# Side-chain swaps in a nanobody against a DUF2493 protein

The target is a DUF2493 domain-containing protein from Hyphomicrobiales, possibly just one domain of it.

Target sequence: MRVLVCGGREYANRKRLRSALSDMHKEAPISVVIAGGAPGADRLAEEWARHYGVPAIRMEANWTRYGKKAGPIRNQWMIDLCSPEVVVAFPGGFGTTDMIRRARSANIKVIEVDGWRS

Starting nanobody, numbered sequentially along the chain: DVQLVESGGGSVQAGGSLRLSCAASGRTLGQWTMAWFRQAPGKEREFVVAIQVPTGRPSYADSVKGRFTISVDNAKDTVYLQMNSLKPEDTAVYYCAALASDKNGWYLRLYWGLGTQVTVSS

Co-folded model of the target and the binder:
């Protein structure tokens, strides 16, 4: 199962993120973790992947080339290049909201973790 | 470091065909993704096709499905794009892209080629 992880740059709940990914991995093996390389949720997801020997893709935004559009462009490239089967979204801001919208438009399942901000 | 070199671009009339090549070096084609993007003048770079090497199925953009075919030669670390039934709308610079790890990284990153021009005249 190809899993895309997104969430806030200040998301720091390692225990919750590890639990969520580990539970998913147990139900259906995660074959790759896809993330944007930002601080917070993205880096915690990479840490989980490294710990469990799961490959990780770091799809960094090119702010120098694309300016304000870099994040959304990179989010679309994660869909186009990595073909995620599910998006796991932790609490976050605009970048996370943009990723969720794109995933839903592409008919990709989205799991919002700790959706206390409904 | 991973390097990608495209070739095979050129000019053809509508309805014609071209075959693009992308030679990868600095790393063998293993469990990584190869892709083609294109960028027409004044437009943003657009996804065309991706394939996970060596055993993945290709995923095509709707605008090229049925006309374009991606293939891989693992022995030569080369990816091909066969473009048939070309239209003027296919005119663009075509870029090869790859998700691969560098020698010092444990994660995959995106690498780009320099691009090759394809021009389709009516």
């Amino acid at each position: 199962m190809r899993v895309l992880v997104c969430g806030g740059r200040e998301y720091a709940n390692r225990k919750r993120l590890r639990s969520a990914l580990s539970d998913m991995h147990k139900e259906a093996p995660i074959s790759v973790v896809i993330a944007g390389g930002a601080p917070g949720a993205d880096r915690l997801a990479e840490e989980w992947a490294r710990h469990y020997g799961v490959p990780a893709i770091r799809m960094e935004a090119n702010w120098t080339r694309y300016g304000k559009k870099a994040g959304p462009i990179r989010n679309q490239w994660m869909i186009d290049l990595c073909s995620p089967e599910v998006v796991v979204a932790f609490p976050g801001g605009f970048g996370t909201t943009d990723m969720i919208r794109r995933a839903r438009s592409a008919n990709i399942k989205v799991i919002e973790v700790d959706g206390w901000r409904s | 470091d991973v390097q990608l070199v495209e070739s095979g671009g050129g000019s053809v009339q509508a309805g014609g065909s071209l075959r693009l090549s992308c030679a990868a070096s600095g790393r063998t084609l293993g469990q990584w993704t190869m892709a083609w993007f294109r960028q027409a003048p004044g437009k943003e770079r657009e996804f065309v096709v991706a394939i996970q090497v060596p055993t993945g199925r290709p995923s095509y953009a709707d605008s090229v499905k049925g006309r374009f075919t991606i293939s891989v030669d693992n022995a030569k670390d080369t990816v091909y794009l066969q473009m048939n039934s070309l239209k003027p709308e296919d005119t663009a610079v075509y870029y090869c892209a790859a998700l691969a790890s560098d020698k010092n990284g444990w994660y995959l990153r995106l690498y780009w080629g320099l691009g090759t021009q394809v021009t389709v005249s009516s």

All structures and binding changes here come from computational prediction, and none has been measured.

## Variant 1: A35V

Against the starting design, our first incumbent, A35V is predicted to bind far worse. Binder A35, in CDR1, only grazes target L81. With valine the pose shifts, and the side chain brushes target A56 and I57 instead. Binder F37 loses target L81, binder F47 loses target D80, and binder L99 loses target I57. The likely reading is that a branched side chain here nudges the nanobody out of its seat, so the alanine stays.

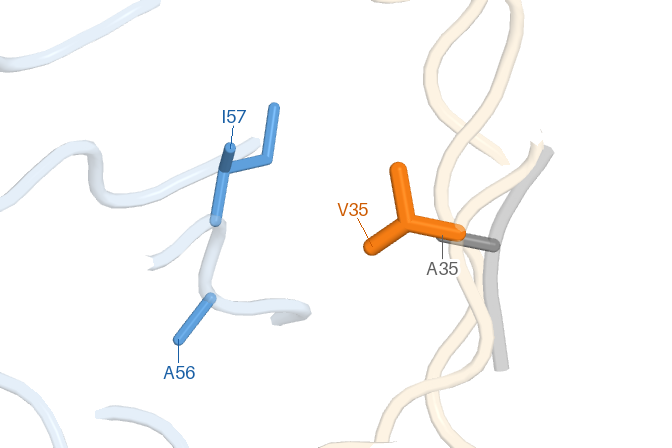
A35V near target A56 and I57, with the old binder laid onto the new pose, the old side chain gray, the new one orange and target residues blue. Only one of the repeated predictions is pictured each time, with dashes for its possible hydrogen bonds; some don't hold up in repeat predictions, and the text doesn't count them.

## Variant 2: R109Y

Compared with the incumbent, R109Y gives much looser predicted binding. Binder R109, in CDR3, forms a salt bridge with E60 on a target strand, whereas the neutral tyrosine lies against target R58. Binder Y107 picks up target E46 but drops its hydrogen bond to target R58. Binder W106 loses target E46, and binder L99 loses target M59. Trading a flexible cation for a rigid ring appears to unsettle much of the loop.

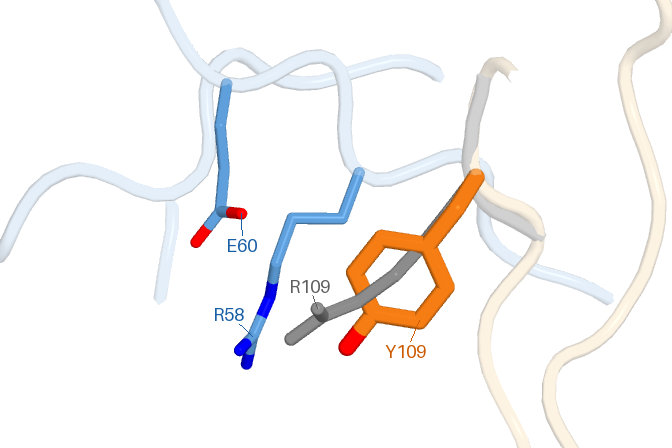
R109Y in the binder, shown with target R58 and E60.

## Variant 3: Y107L

Introducing Y107L leaves the predicted affinity about where it was. The binder's CDR3 tyrosine rests against target A56 and R58 and hydrogen-bonds to R58. Leucine keeps the packing without that bond. Meanwhile, binder Q39 gains a hydrogen bond to target R65, and binder W106 a backbone one to target A56. Either the tyrosine's bond is worth little or these gains offset it. A tie doesn't displace the incumbent, so Y107 remains.

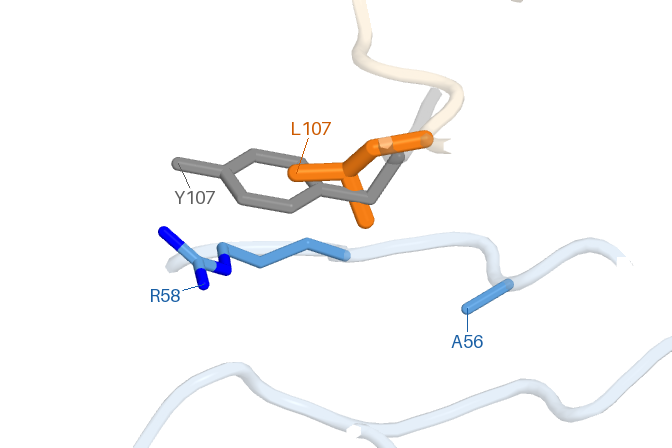
Y107L in the binder, shown with target A56 and R58.

## Variant 4: R109D

With the incumbent as the baseline, R109D sharply lowers the computed affinity. The salt bridge to target E60 disappears, and aspartate finds no lasting partner. Binder L108 loses its backbone hydrogen bond to target R58, binder L110 loses target M59, and binder W106 loses target E46, although binder Y107 now hydrogen-bonds to E46. A negative charge near E60 plausibly repels this stretch of CDR3. The swap is dropped.

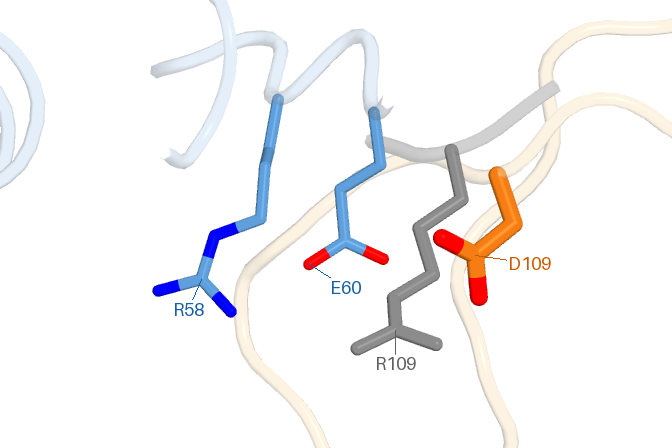
R109D in the binder, shown with target R58 and E60.

## Variant 5: R109K

The R109K variant's predicted engagement with the target holds about steady. Lysine makes only glancing contact with target R58 and doesn't reproduce the salt bridge to E60, so that particular pairing seems dispensable. Unlike tyrosine and aspartate, lysine shares arginine's positive charge and long, flexible shape, and either property could be what counts. The incumbent keeps R109.

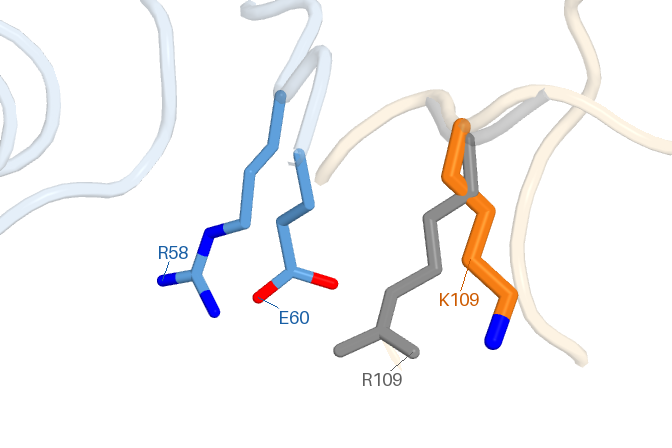
R109K in the binder, shown with target R58 and E60.

## Variant 6: L110G

L110G comes out far worse than the incumbent in predicted binding. Binder L110, in CDR3, sits against a hydrophobic patch made of target M59, from a strand, and W77 and L81, from a helix. With glycine, the complex can't be modelled reliably, so there are no new contacts to read. Removing the side chain presumably uncovers the patch, and glycine may also make the loop floppier.

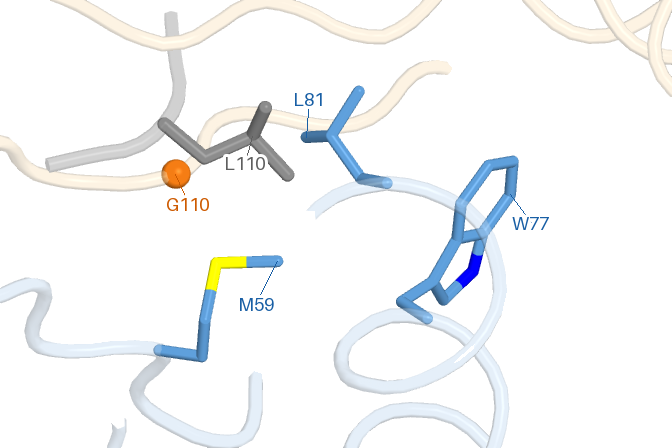
L110G in the binder, shown with target M59, W77 and L81.

## Variant 7: L110W

Next to the incumbent, L110W is modelled as a much weaker binder. Tryptophan still reaches target M59 and L81 but gives up the leucine's contact with W77. Binder R45 now leans on target W77, while binder L99 loses target M59. Being hydrophobic doesn't seem sufficient here, since the broad, flat ring probably fits the space less well than leucine. L110 stays.

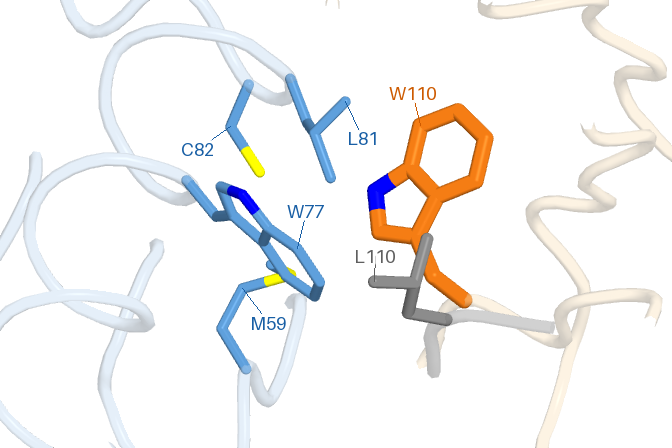
L110W in the binder, shown with target M59, W77, L81 and C82.

## Variant 8: L99M

Putting L99M into the binder causes a large drop in predicted affinity. Binder L99, near the start of CDR3, nestles against target I57, M59 and L81, and methionine meets exactly the same residues. The contacts therefore don't explain the result. One guess is that an unbranched, more flexible chain fills the space less snugly. The leucine is retained.

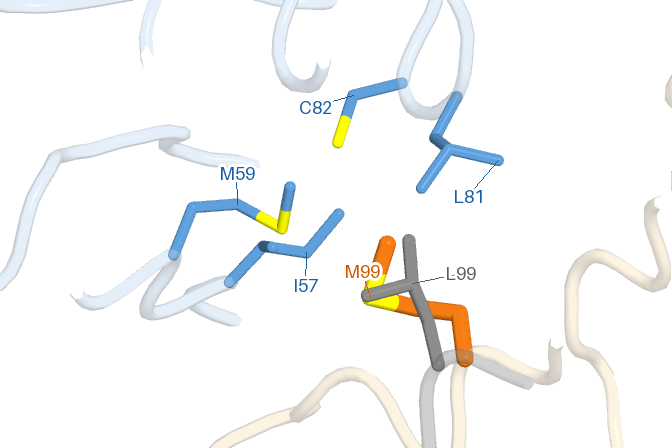
L99M in the binder, shown with target I57, M59, L81 and C82.

## Variant 9: L99W

Relative to the incumbent, L99W cuts the expected affinity steeply. Where leucine fits against target I57, M59 and L81, tryptophan leaves the prediction without a trustworthy placement for the nanobody. Crowding is a reasonable suspicion with so large a side chain, though an uncertain pose can't demonstrate a clash. This swap is discarded too.

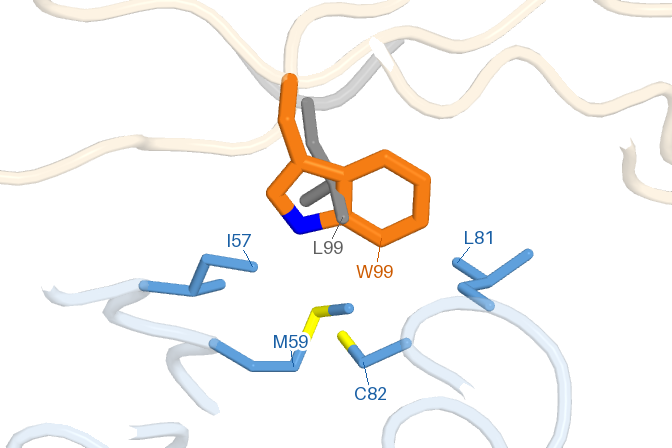
L99W in the binder, shown with target I57, M59, L81 and C82.

## Variant 10: L110R

With L110R, predicted engagement with the target fades badly. Again no dependable pose emerges to compare with the leucine's seat on target M59, W77 and L81. Burying a charge against that greasy surface would be costly. Taken with glycine and tryptophan, this suggests that binder position 110 needs a nonpolar side chain of about leucine's size. The starting design is still the incumbent.

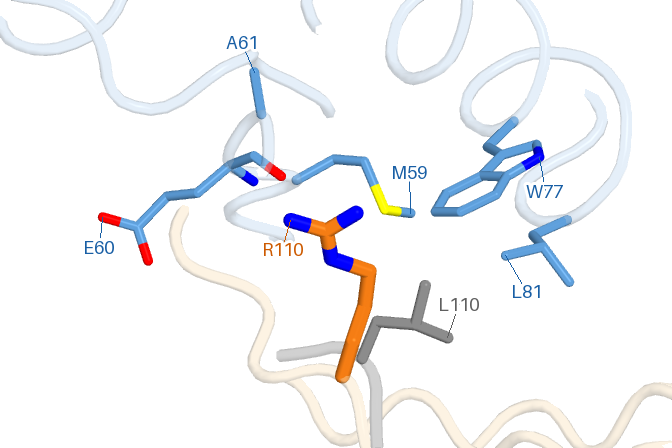
L110R, with the variant laid onto the earlier design's pose, shown with target M59, E60, A61, W77 and L81.

## Variant 11: L99I

L99I beats the incumbent on predicted binding. Isoleucine keeps the contacts with target I57 and L81 and lets go of M59. In CDR1, binder T33 now settles against target L81 and hydrogen-bonds to its backbone.

Isoleucine has leucine's volume but branches closer to the backbone, which may make room for that approach. Given the methionine and tryptophan results, a compact, branched shape seems to matter more than how many residues the side chain touches. L99I becomes the incumbent.

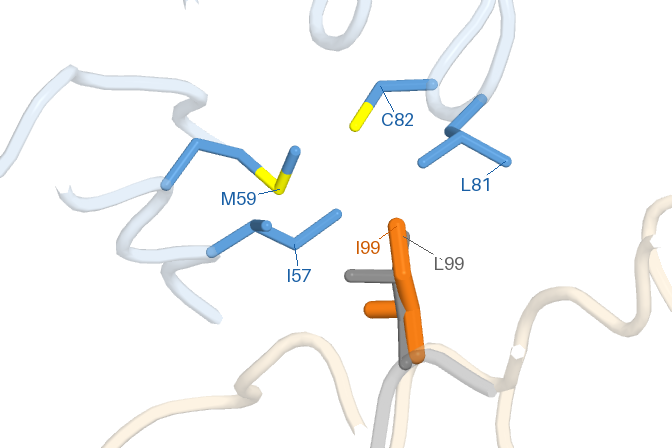
L99I in the binder, shown with target I57, M59, L81 and C82.

## Variant 12: L108Y

Compared with the new incumbent, L108Y produces roughly equivalent predicted binding. Binder L108, in CDR3, makes backbone-to-backbone hydrogen bonds with target A56 and R58, the way neighboring β-strands pair, and lies against target I57. Tyrosine preserves all of this. Much of the position's contribution probably comes from its main chain, which the swap leaves intact. L108 stays.

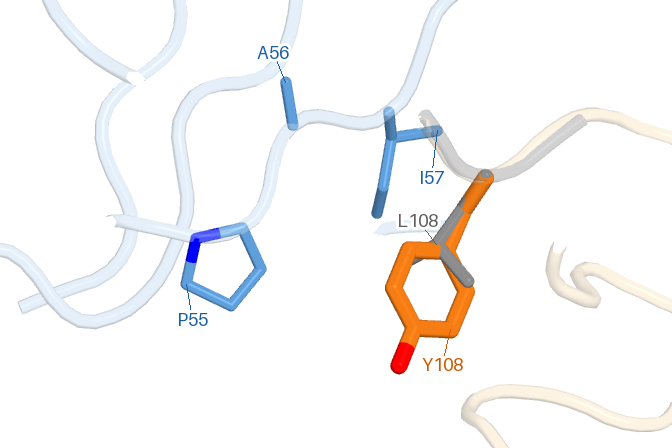
L108Y in the binder, shown with target P55, A56 and I57.

## Variant 13: Q52L

Introducing Q52L raises the binder's predicted affinity. Binder Q52, in CDR2, has only marginal contact with target C82, while leucine rests against R2 on the target's first strand. That pairing is less odd than it sounds, because arginine's charged tip sits on a hydrocarbon stalk that offers a good surface for a nonpolar neighbor. Better packing there likely explains the gain. The incumbent is now L99I+Q52L.

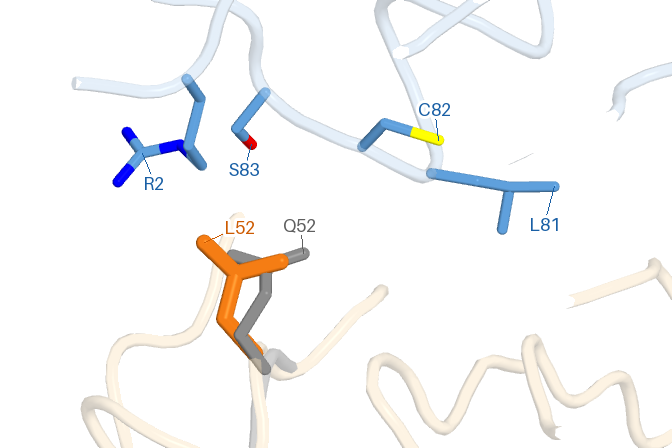
Q52L in the binder, shown with target R2, L81, C82 and S83.

## Variant 14: W106F

Taking L99I+Q52L as the baseline, W106F keeps the computed affinity about level. The binder's CDR3 tryptophan spans target E46 and R50, on a helix, and A56, on a strand. The smaller phenylalanine holds on to R50 alone. An aromatic ring beside that arginine may be enough, with tryptophan's extra reach adding little. The incumbent keeps W106.

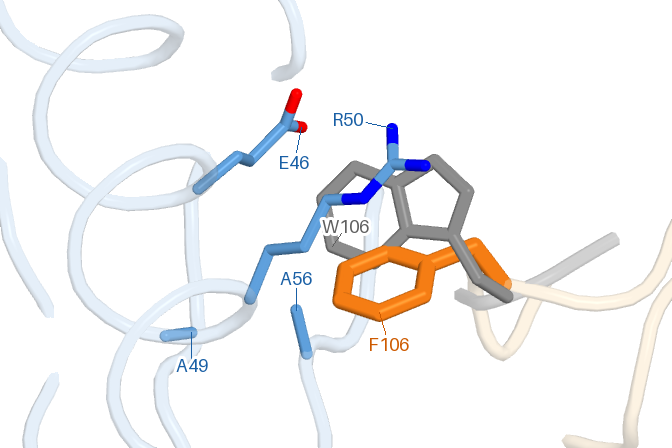
W106F in the binder, shown with target E46, A49, R50 and A56.

## Variant 15: L108Y

On the L99I+Q52L background, L108Y leaves predicted engagement essentially steady. Tyrosine again matches leucine's backbone bonds to target A56 and R58 and its contact with I57. This time binder W32, in CDR1, loses its contact with target R2, at no clear cost. The repeat supports the idea that position 108 tolerates a larger side chain while the backbone pairing holds. The swap isn't carried forward.

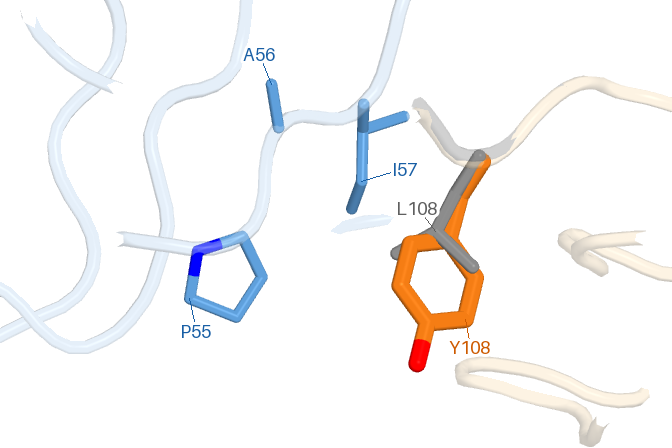
L108Y in the binder, shown with target P55, A56 and I57.

## Variant 16: Y107L

Y107L, now set against L99I+Q52L, is roughly a tie in predicted binding. Leucine again covers target A56 and R58 and lacks the tyrosine's hydrogen bond to R58. The extra bonds seen in variant 3 aren't gained this time, so compensation looks less likely, and packing appears to be this position's main job. Y107 remains.

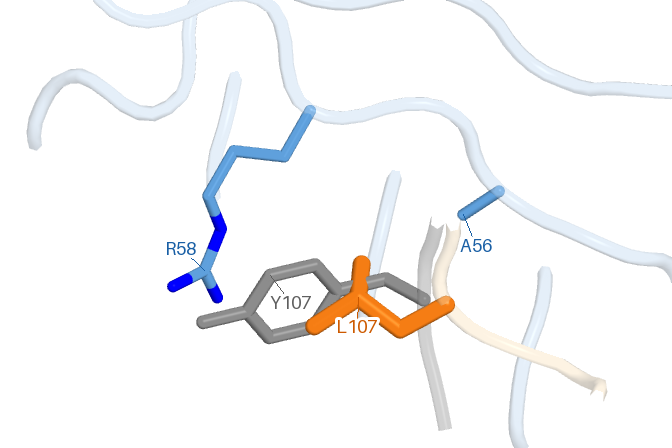
Y107L in the binder, shown with target A56 and R58.

## Variant 17: N104D

N104D, compared with the incumbent, gives about the same predicted binding. Binder N104 is in CDR3 but has no persistent contact with the target, and neither does aspartate. The added negative charge is probably too far from the surface to matter, in contrast to the same residue at position 109. The incumbent stands.

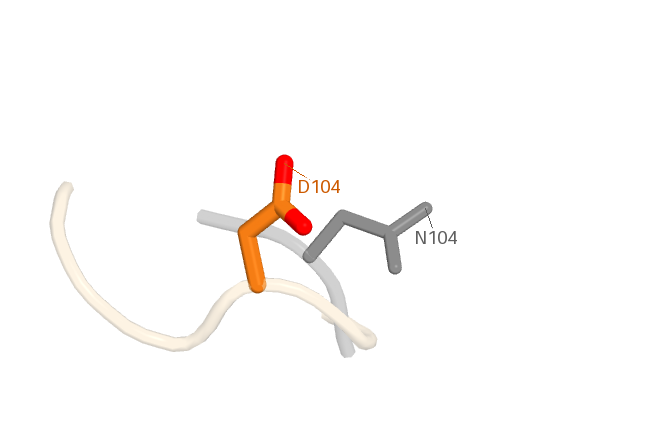
N104D in the binder, with no target residue close enough to be drawn.

## The resulting design

The best design overall is L99I+Q52L. It is predicted to bind far better than the starting nanobody, and its interface is modelled with confidence.

Final sequence: DVQLVESGGGSVQAGGSLRLSCAASGRTLGQWTMAWFRQAPGKEREFVVAILVPTGRPSYADSVKGRFTISVDNAKDTVYLQMNSLKPEDTAVYYCAAIASDKNGWYLRLYWGLGTQVTVSS

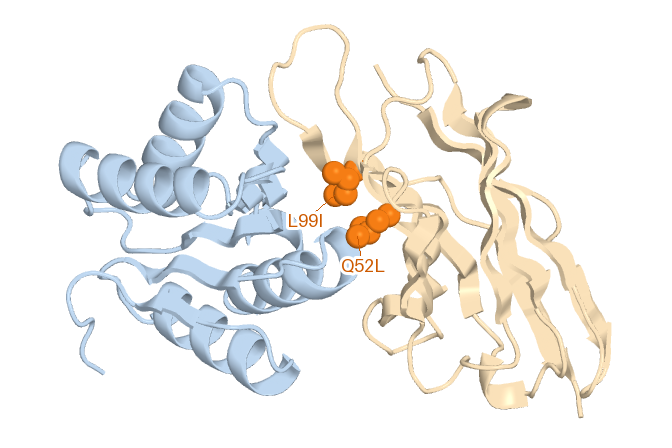
The whole final complex, with the target pale blue, the binder pale orange and the side chains that differ from the start as orange spheres.

## What this target wants from a binder

Above all, the predictions favor a close fit to the hydrophobic patch of target I57, M59, W77 and L81. Use isoleucine at binder 99 and leucine at 110, and keep alanine at 35, where even valine shifts the pose. Avoid methionine or tryptophan at 99, and glycine, tryptophan or arginine at 110. Binder T33, F37 and W112 also contact this patch, though none was varied.

Along the target strand from A56 to E60, the predictions favor preserving the backbone pairing at binder 108, where leucine and tyrosine both serve. Position 107 takes either residue too, and 106 accepts tryptophan or phenylalanine against target R50. At 109, keep a long, positive side chain, either arginine or lysine, and avoid aspartate or tyrosine.

At target R2, leucine at binder 52 is favored over glutamine, with binder W32 resting against target R2, V32 and I57. Two framework contacts, binder F47 against target D80 and the salt bridge from binder E44 to target K69, appear in both the starting and final models, but their worth is untested.